Scientist: The target is formamidopyrimidine-DNA glycosylase from Gammaproteobacteria.

Target sequence: MPELPEVETSRRGIEPHLVGATILHAVVRNGRLRWPVSEEIYRLSDQPVLSVQRRAKYLLLELPEGWIIIHLGMSGSLRILPEELPPEKHDHVDLVMSNGKVLRYTDPRRFGAWLWTKELEGHMC

Starting minibinder: QELSAFELEDLAEEWFYALFRQFENTGEDPEVVLAKYIAELEKYGVSWDPEVFLESLLDWREENQ

Modelled complex:
């Protein structure tokens, strides 16, 4: 999953379910990842997903207010699930979508990242 | 040659995966593994949370006893 081809597979798998839908809010069950989950993630409200992009091993969700930057780390994965499916022990972040689904981030080792930026910058060079 | 911040994080990440994998294979004392992790964090200059790493080792051991 976390190598470059697996990240692209994740991008392609989640994109049709996110683009055109709206993030109603996030549920952060454990924000203590490799870095703390960014505060802006906790405060997401009613943000349409404009695109799902990838740069290297980072997934980038484009919103009107900025960008969610997701790194899956060693053992992270993203799934599109029905909202009513109960989370399990290592399901740390959900984005609750307007279409009755959630984007669920699972990471038993918590080496991934959920970061925020208002603009994509050259801070990755 | 200088490495970008991205390249340094990639190198550190590969080393961390190898360290965790070694722990999984050998059952090394989590405190010894943590000490190696902290030393490597200092070497690469990254600010990754050592408590999260320790919790991950202990969780894995509990799940695989």
């Amino acid at each position: 999953m976390p190598e470059l081809p697996e990240v692209e597979t994740s991008r392609r798998g989640i994109e049709p379910h996110l683009v055109g839908a709206t993030i109603l809010h996030a549920v952060v069950r454990n924000g203590r990842l490799r870095w703390p989950v960014s505060e802006e993630i906790y405060r997401l409200s009613d943000q349409p997903v404009l695109s799902v992009q990838r740069r290297a091993k980072y997934l980038l969700l484009e919103l009107p207010e900025g960008w969610i930057i997701i790194h899956l780390g060693m053992s992270g994965s993203l799934r599109i699930l029905p909202e009513e499916l109960p989370p399990e022990k290592h399901d740390h972040v959900d984005l609750v979508m307007s279409n009755g689904k959630v984007l669920r981030y699972t990471d038993p080792r918590r080496f991934g990242a959920w970061l925020w930026t208002k603009e994509l910058e050259g801070h990755m060079c | 040659q200088e490495l970008s911040a991205f390249e340094l994080e990639d190198l550190a990440e590969e080393w961390f995966y190898a360290l965790f994998r070694q722990f999984e294979n050998t059952g090394e004392d989590p405190e010894v593994v943590l000490a190696k992790y902290i030393a490597e964090l200092e070497k690469y200059g990254v600010s990754w949370d050592p408590e999260v790493f320790l919790e991950s080792l202990l969780d894995w051991r509990e799940e695989n006893q």

The structures and binding effects discussed here are computed, and only experiments could confirm them.

What does F16A/Y37F do to the binder?

Colleague: It is predicted to stabilize the complex and becomes the incumbent, the design that further mutations build on. In helix 1, F16 has no lasting target contact, whereas A16 rests against target F111. Position 37, in helix 2, has no steady partner either way. Binder E13 also takes over from Y17 in hydrogen bonding to the backbone of target M74. A smaller side chain may let the helix settle differently, but neither mutation is tested alone.

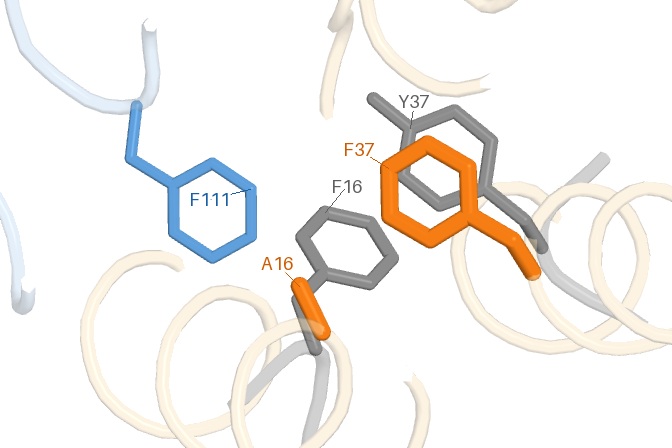
F16A/Y37F near target F111, with old side chains gray, new ones orange and target residues blue. The close-ups each come from a single predicted structure, whose polar contacts are dashed; the text follows the consensus of the predictions, so the two can differ.

Scientist: How about E2Q/E9K/E24Q/V52A?

Colleague: That candidate comes out behind in the prediction and is dropped. It has no reliable pose to inspect. In the incumbent, E9 and E24 form salt bridges with target R34 and R109, so removing those negative charges plausibly contributes.

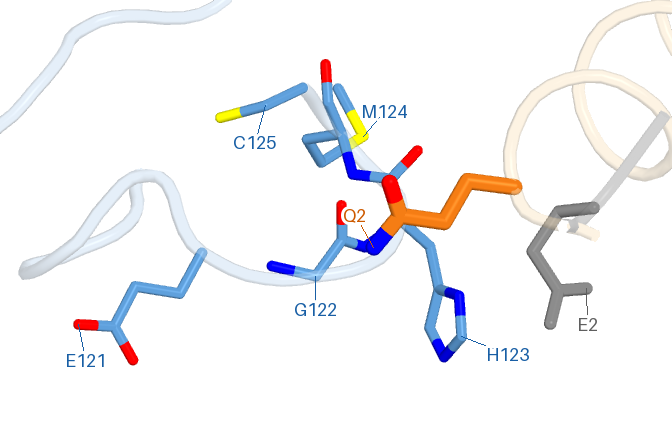
E2Q, overlaid on the earlier pose, beside target residues E121 to C125.

Scientist: And E14R?

Colleague: It comes out ahead in the prediction and is kept. On helix 1, E14 lies against target M74, while R14 makes a salt bridge with target E3. That pairing apparently outweighs the nearby positive charge of target K57 and a lost bridge from binder E51 to target R32.

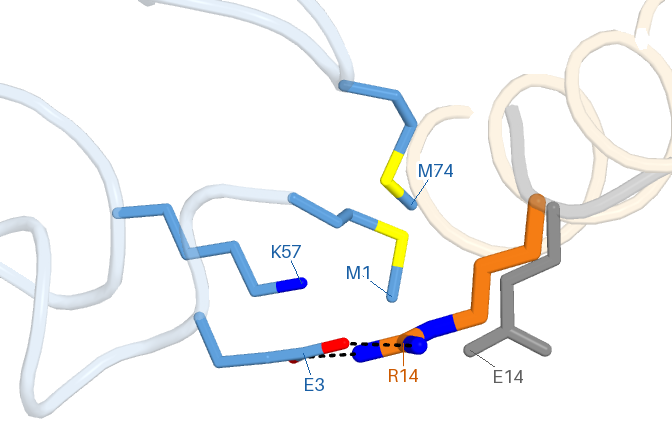
E14R with target M1, E3, K57 and M74.

Scientist: What happens with A16S/S47A/V52I/F53A?

Colleague: The set is predicted to destabilize the complex greatly, so the incumbent stays. Its placement is uncertain, but the incumbent's A16 and F53 both touch target F111, and its S47 hydrogen bonds to target W35. Stripping hydrophobic cover from F111 is one possible cause.

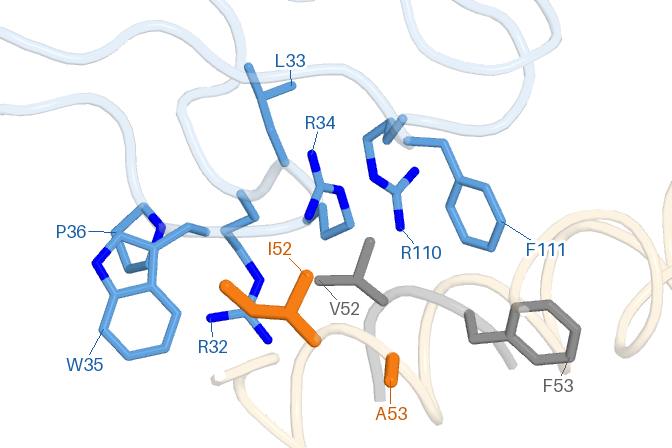
V52I/F53A with target R32 to P36, R110 and F111.

Scientist: And N25T/E40I/S47N/E51D?

Colleague: These are predicted to stabilize the complex, and all four carry forward. Positions 25 and 40 have no steady target contact, 51 still only grazes target R32, and loop residue N47 preserves serine's hydrogen bonding to target W35. The mutated sites therefore explain little. Shifts elsewhere may help: binder F37 meets target F111, and binder W48 meets W35.

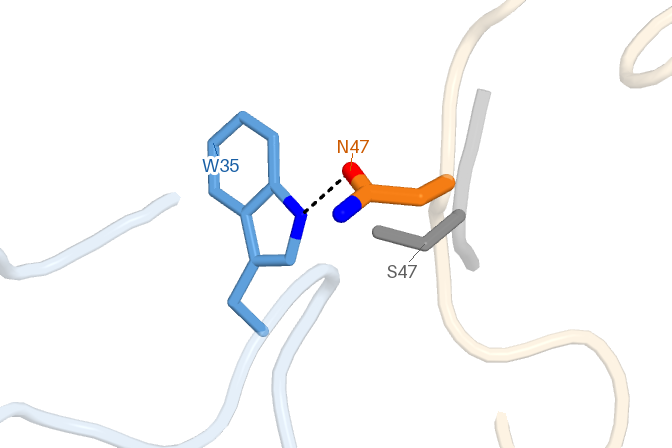
S47N beside target W35.

Scientist: What does E55Q do?

Colleague: It falls behind in the prediction, so E55 stays. From helix 3, the glutamate bridges target R32 and R110, whereas glutamine just brushes R110. Their similar sizes suggest that charge is what matters.

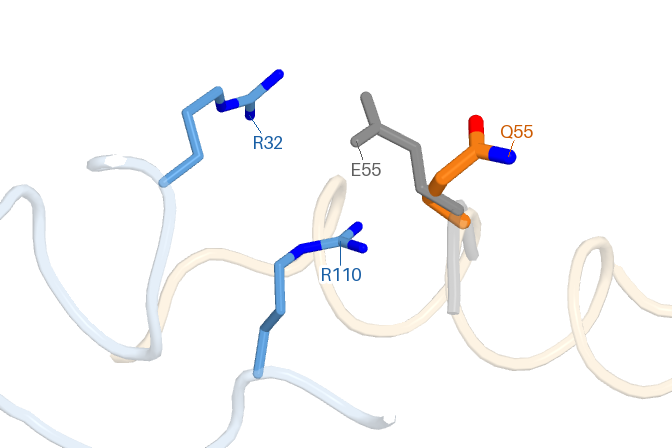
E55Q with target R32 and R110.

Scientist: How does E13Q/N47G/W48V/S56K fare?

Colleague: It comes out far behind in the prediction and is discarded. No dependable pose emerges. The mutations remove the charge pairing with target R34, shrink the side chain lying against target R34, W35 and F111, and put lysine at a position facing target R109. Any of these could hurt.

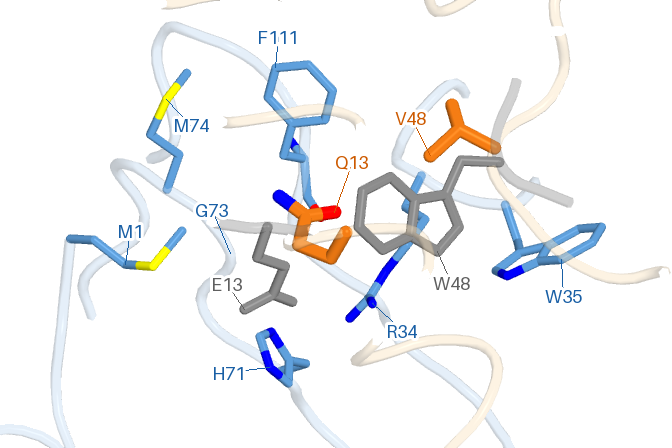
E13Q/W48V with target residues including R34, W35, H71 and F111.

Scientist: And W48M alone?

Colleague: A large destabilization is predicted, and the loop keeps W48. Methionine still reaches target R34 and F111 but misses W35, and binder N47 loses a hydrogen bond to that same residue. The broad indole ring seems to span this patch as a slender side chain cannot.

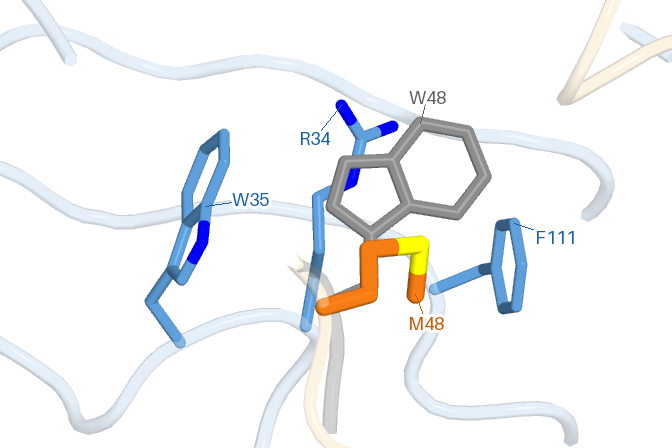
W48M with target R34, W35 and F111.

Scientist: What about F6Y/D10P/F20L/F53R?

Colleague: The prediction puts it far behind the incumbent, which stands. With no trustworthy pose, the causes are conjecture. Proline removes D10's salt bridge to target K57 and may distort helix 1, while arginine replaces a ring that sits against target F111.

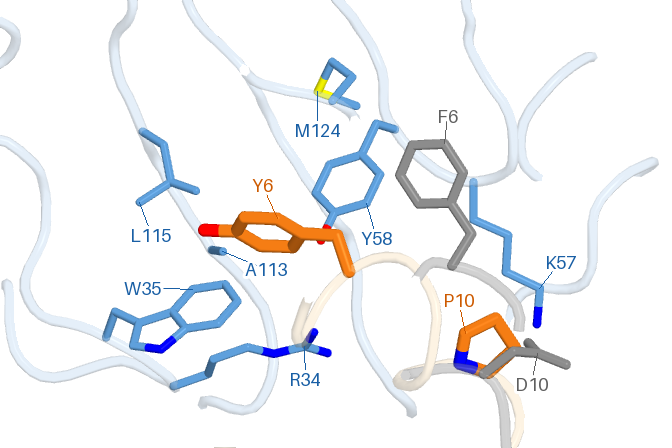
F6Y/D10P, overlaid on the earlier pose, with target residues including K57, Y58 and M124.

Scientist: What is the effect of E24W?

Colleague: It is predicted to destabilize the complex strongly and is not kept. This helix 1 position trades a salt bridge with target R109 for contact with target M74. Binder E63 picks up R109, but binder N47 and W48 lose contacts with target W35, so the cost may extend beyond the mutated site.

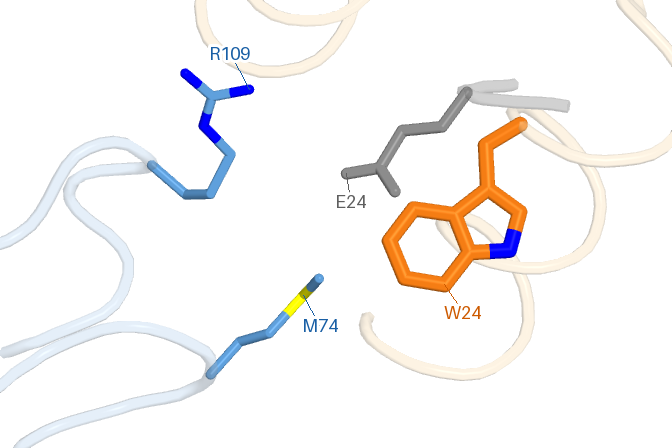
E24W with target M74 and R109.

Scientist: And F20I?

Colleague: This candidate comes out ahead in the prediction and becomes the incumbent. On helix 1, F20 leans on target R109; I20 does too, and adds target M74, which binder A16 now also touches. The compact, branched side chain may fit better, although binder S56 loses its hydrogen bond to R109's backbone.

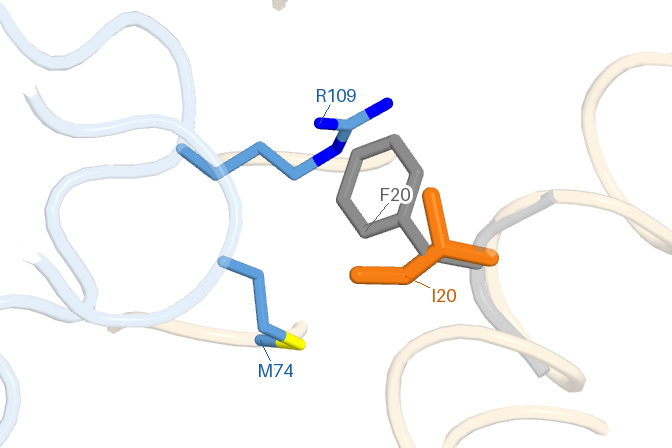
F20I with target M74 and R109.

Scientist: How does D49M compare?

Colleague: It is predicted to destabilize the complex, so D49 remains. Methionine keeps the loop's backbone hydrogen bond to target R34 and adds packing against target R34, W35 and P36. Those gains don't explain the result. Losing an acid near target arginines might, as might binder V52's lost contact with target F111.

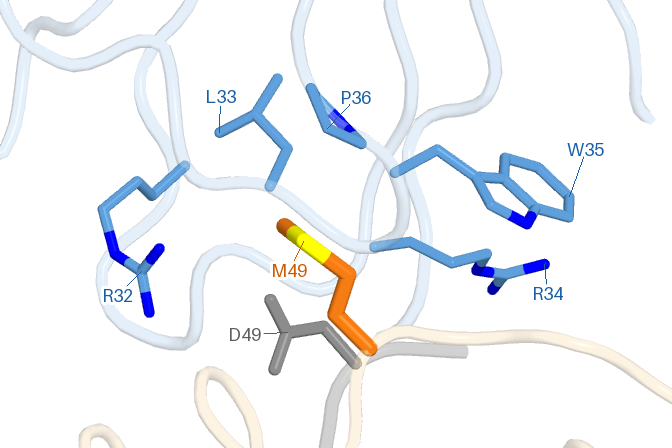
D49M along target R32 to P36.

Scientist: What about A16G/Y17E/I20F/D49S?

Colleague: It lands far behind in the prediction and is set aside. G16 scarcely reaches target M74 and F20 loses it, though E17 still touches target M1 and M74 and S49 adds a hydrogen bond to target R34's backbone. Poorer packing around M74 and glycine's low helix propensity are plausible causes, inseparable here.

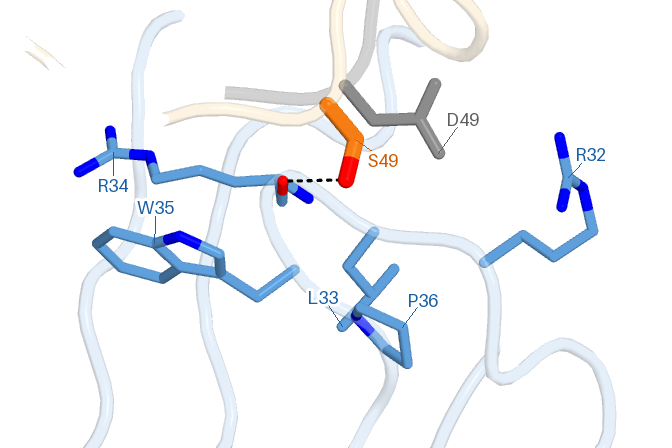
D49S along target R32 to P36.

Scientist: And N47L?

Colleague: The complex is predicted to be much less stable, so N47 stays. Leucine lies against target W35 and makes a backbone hydrogen bond with it, but its side chain cannot hydrogen bond as serine's or asparagine's can. This loop position appears to prefer a small polar residue.

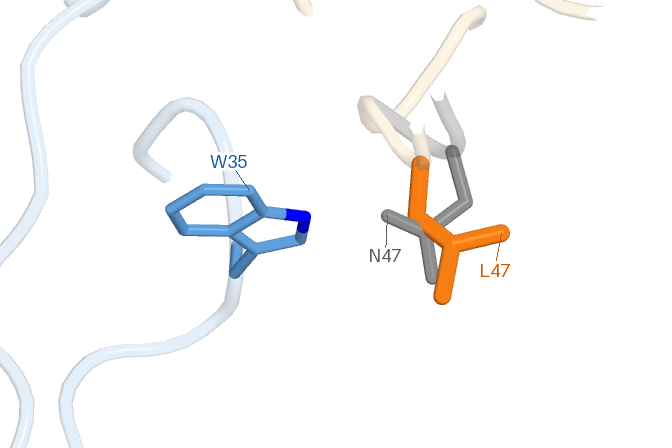
N47L beside target W35.

Scientist: What does E63I change?

Colleague: It comes out far behind in the prediction, leaving the incumbent in place. Near the end of helix 3, E63 forms a salt bridge with target K89 and a hydrogen bond with target H90. Isoleucine holds no lasting contact, probably releasing an anchor.

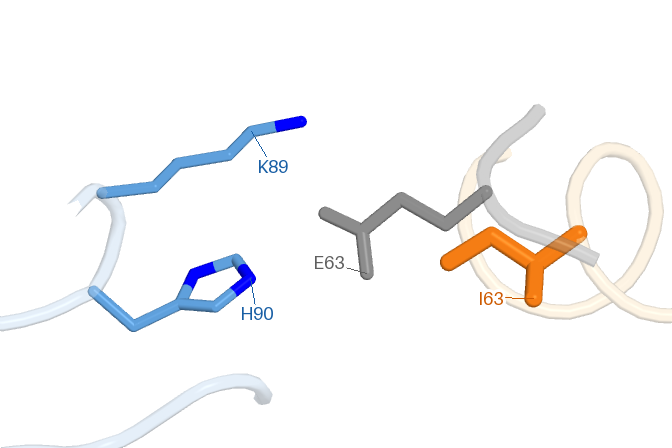
E63I with target K89 and H90.

Scientist: How does E24W fare now that I20 is present?

Colleague: Again it is predicted to destabilize the complex greatly, and E24 stays. The bridge to target R109 disappears, and this time tryptophan finds no steady partner. Both backgrounds point to the value of an acid here.

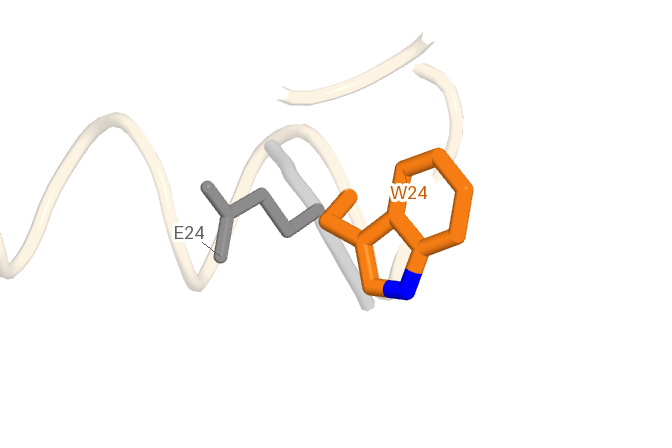
E24W, with the old binder overlaid on the new pose and no target residue close enough to draw.

Scientist: And F6L/E9G/I20K/E55R?

Colleague: It trails far behind in the prediction and is dropped. Its binding geometry is unresolved. K20 and R55 put positive charges at positions facing target arginines, and G9 removes the side chain engaging target R34 and Y58, so several penalties may combine.

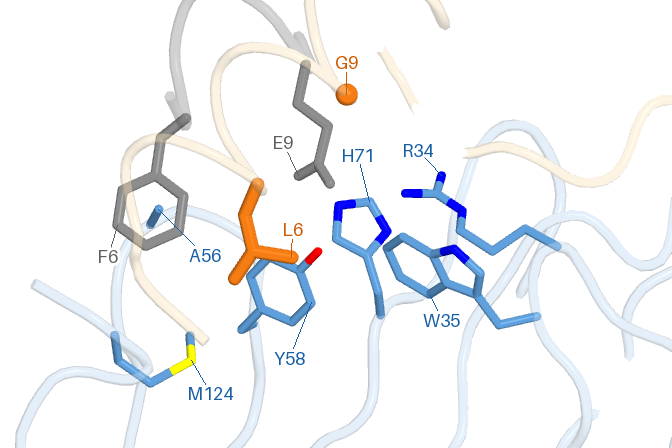
F6L/E9G, overlaid on the earlier pose, with target residues including R34, A56, Y58 and M124.

Scientist: What about F6A/E9N/E13I/L54M?

Colleague: A large destabilization is predicted, and the incumbent holds. The candidate cannot be placed reliably. In the incumbent, F6 nestles against target A56, Y58 and M124, while E9 and E13 both bridge target R34; binder L54 has no steady contact. Losing those helix 1 interactions is the likeliest explanation.

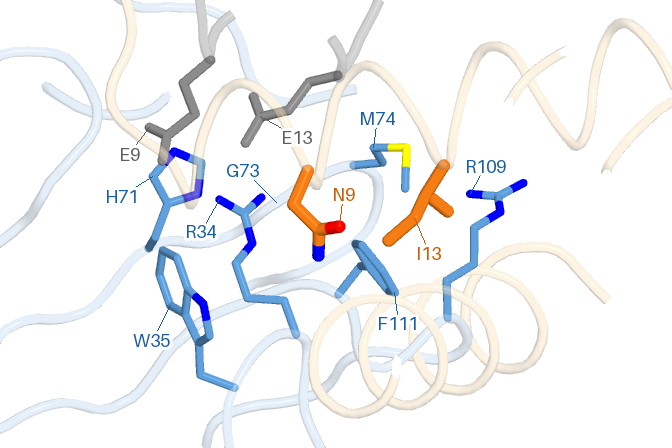
E9N/E13I, overlaid on the earlier pose, with target residues including R34, W35 and H71.

Scientist: And R14M?

Colleague: It comes out far behind in the prediction, so R14 is retained. Methionine escapes the like charge of target K57 but gives up the bridge to target E3 and has no stable contact. Since arginine also beats glutamate here, positive charge seems to be the useful feature.

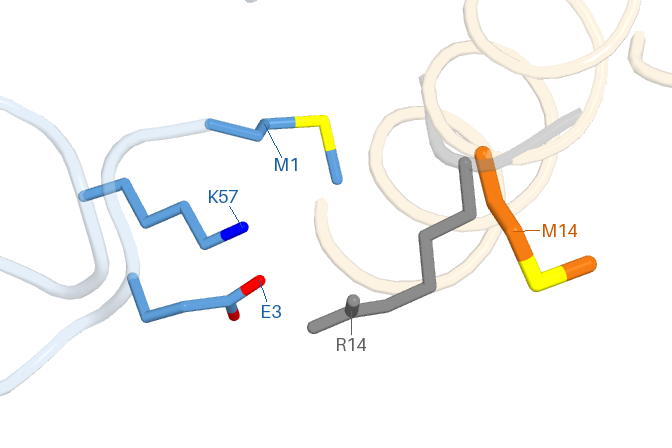
R14M with target M1, E3 and K57.

Scientist: Which design is best overall?

Colleague: The one carrying E14R/F16A/F20I/N25T/Y37F/E40I/S47N/E51D. It comes out far ahead of the start in the prediction, with a confidently modelled interface.

Its sequence: QELSAFELEDLAERWAYALIRQFETTGEDPEVVLAKFIAILEKYGVNWDPDVFLESLLDWREENQ

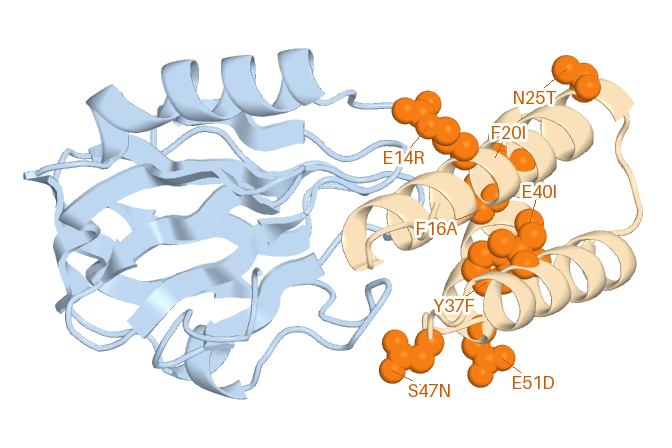
The final complex, with the target pale blue, the binder pale orange and side chains that differ from the start as orange spheres.

Scientist: So what does this target want from a binder?

Colleague: The predictions favor acids facing its basic residues: binder E24 for target R109, E55 for R32 and R110, and E63 for K89, each supported by single mutations. Binder E9 and E13 pair with target R34, though they change only in combinations. Position 14 instead favors arginine, opposite target E3.

For packing, the predictions favor tryptophan at 48 against target W35 and F111, and isoleucine at 20 against target M74 and R109. Aromatics at 6 and 53 and a small residue at 16 also look useful, on less direct evidence. The binder's loop does best with polar N47 and D49.

They disfavor neutralizing or reversing the paired charges, shrinking W48, and replacing polar interface residues with hydrophobic ones, even when that adds contact.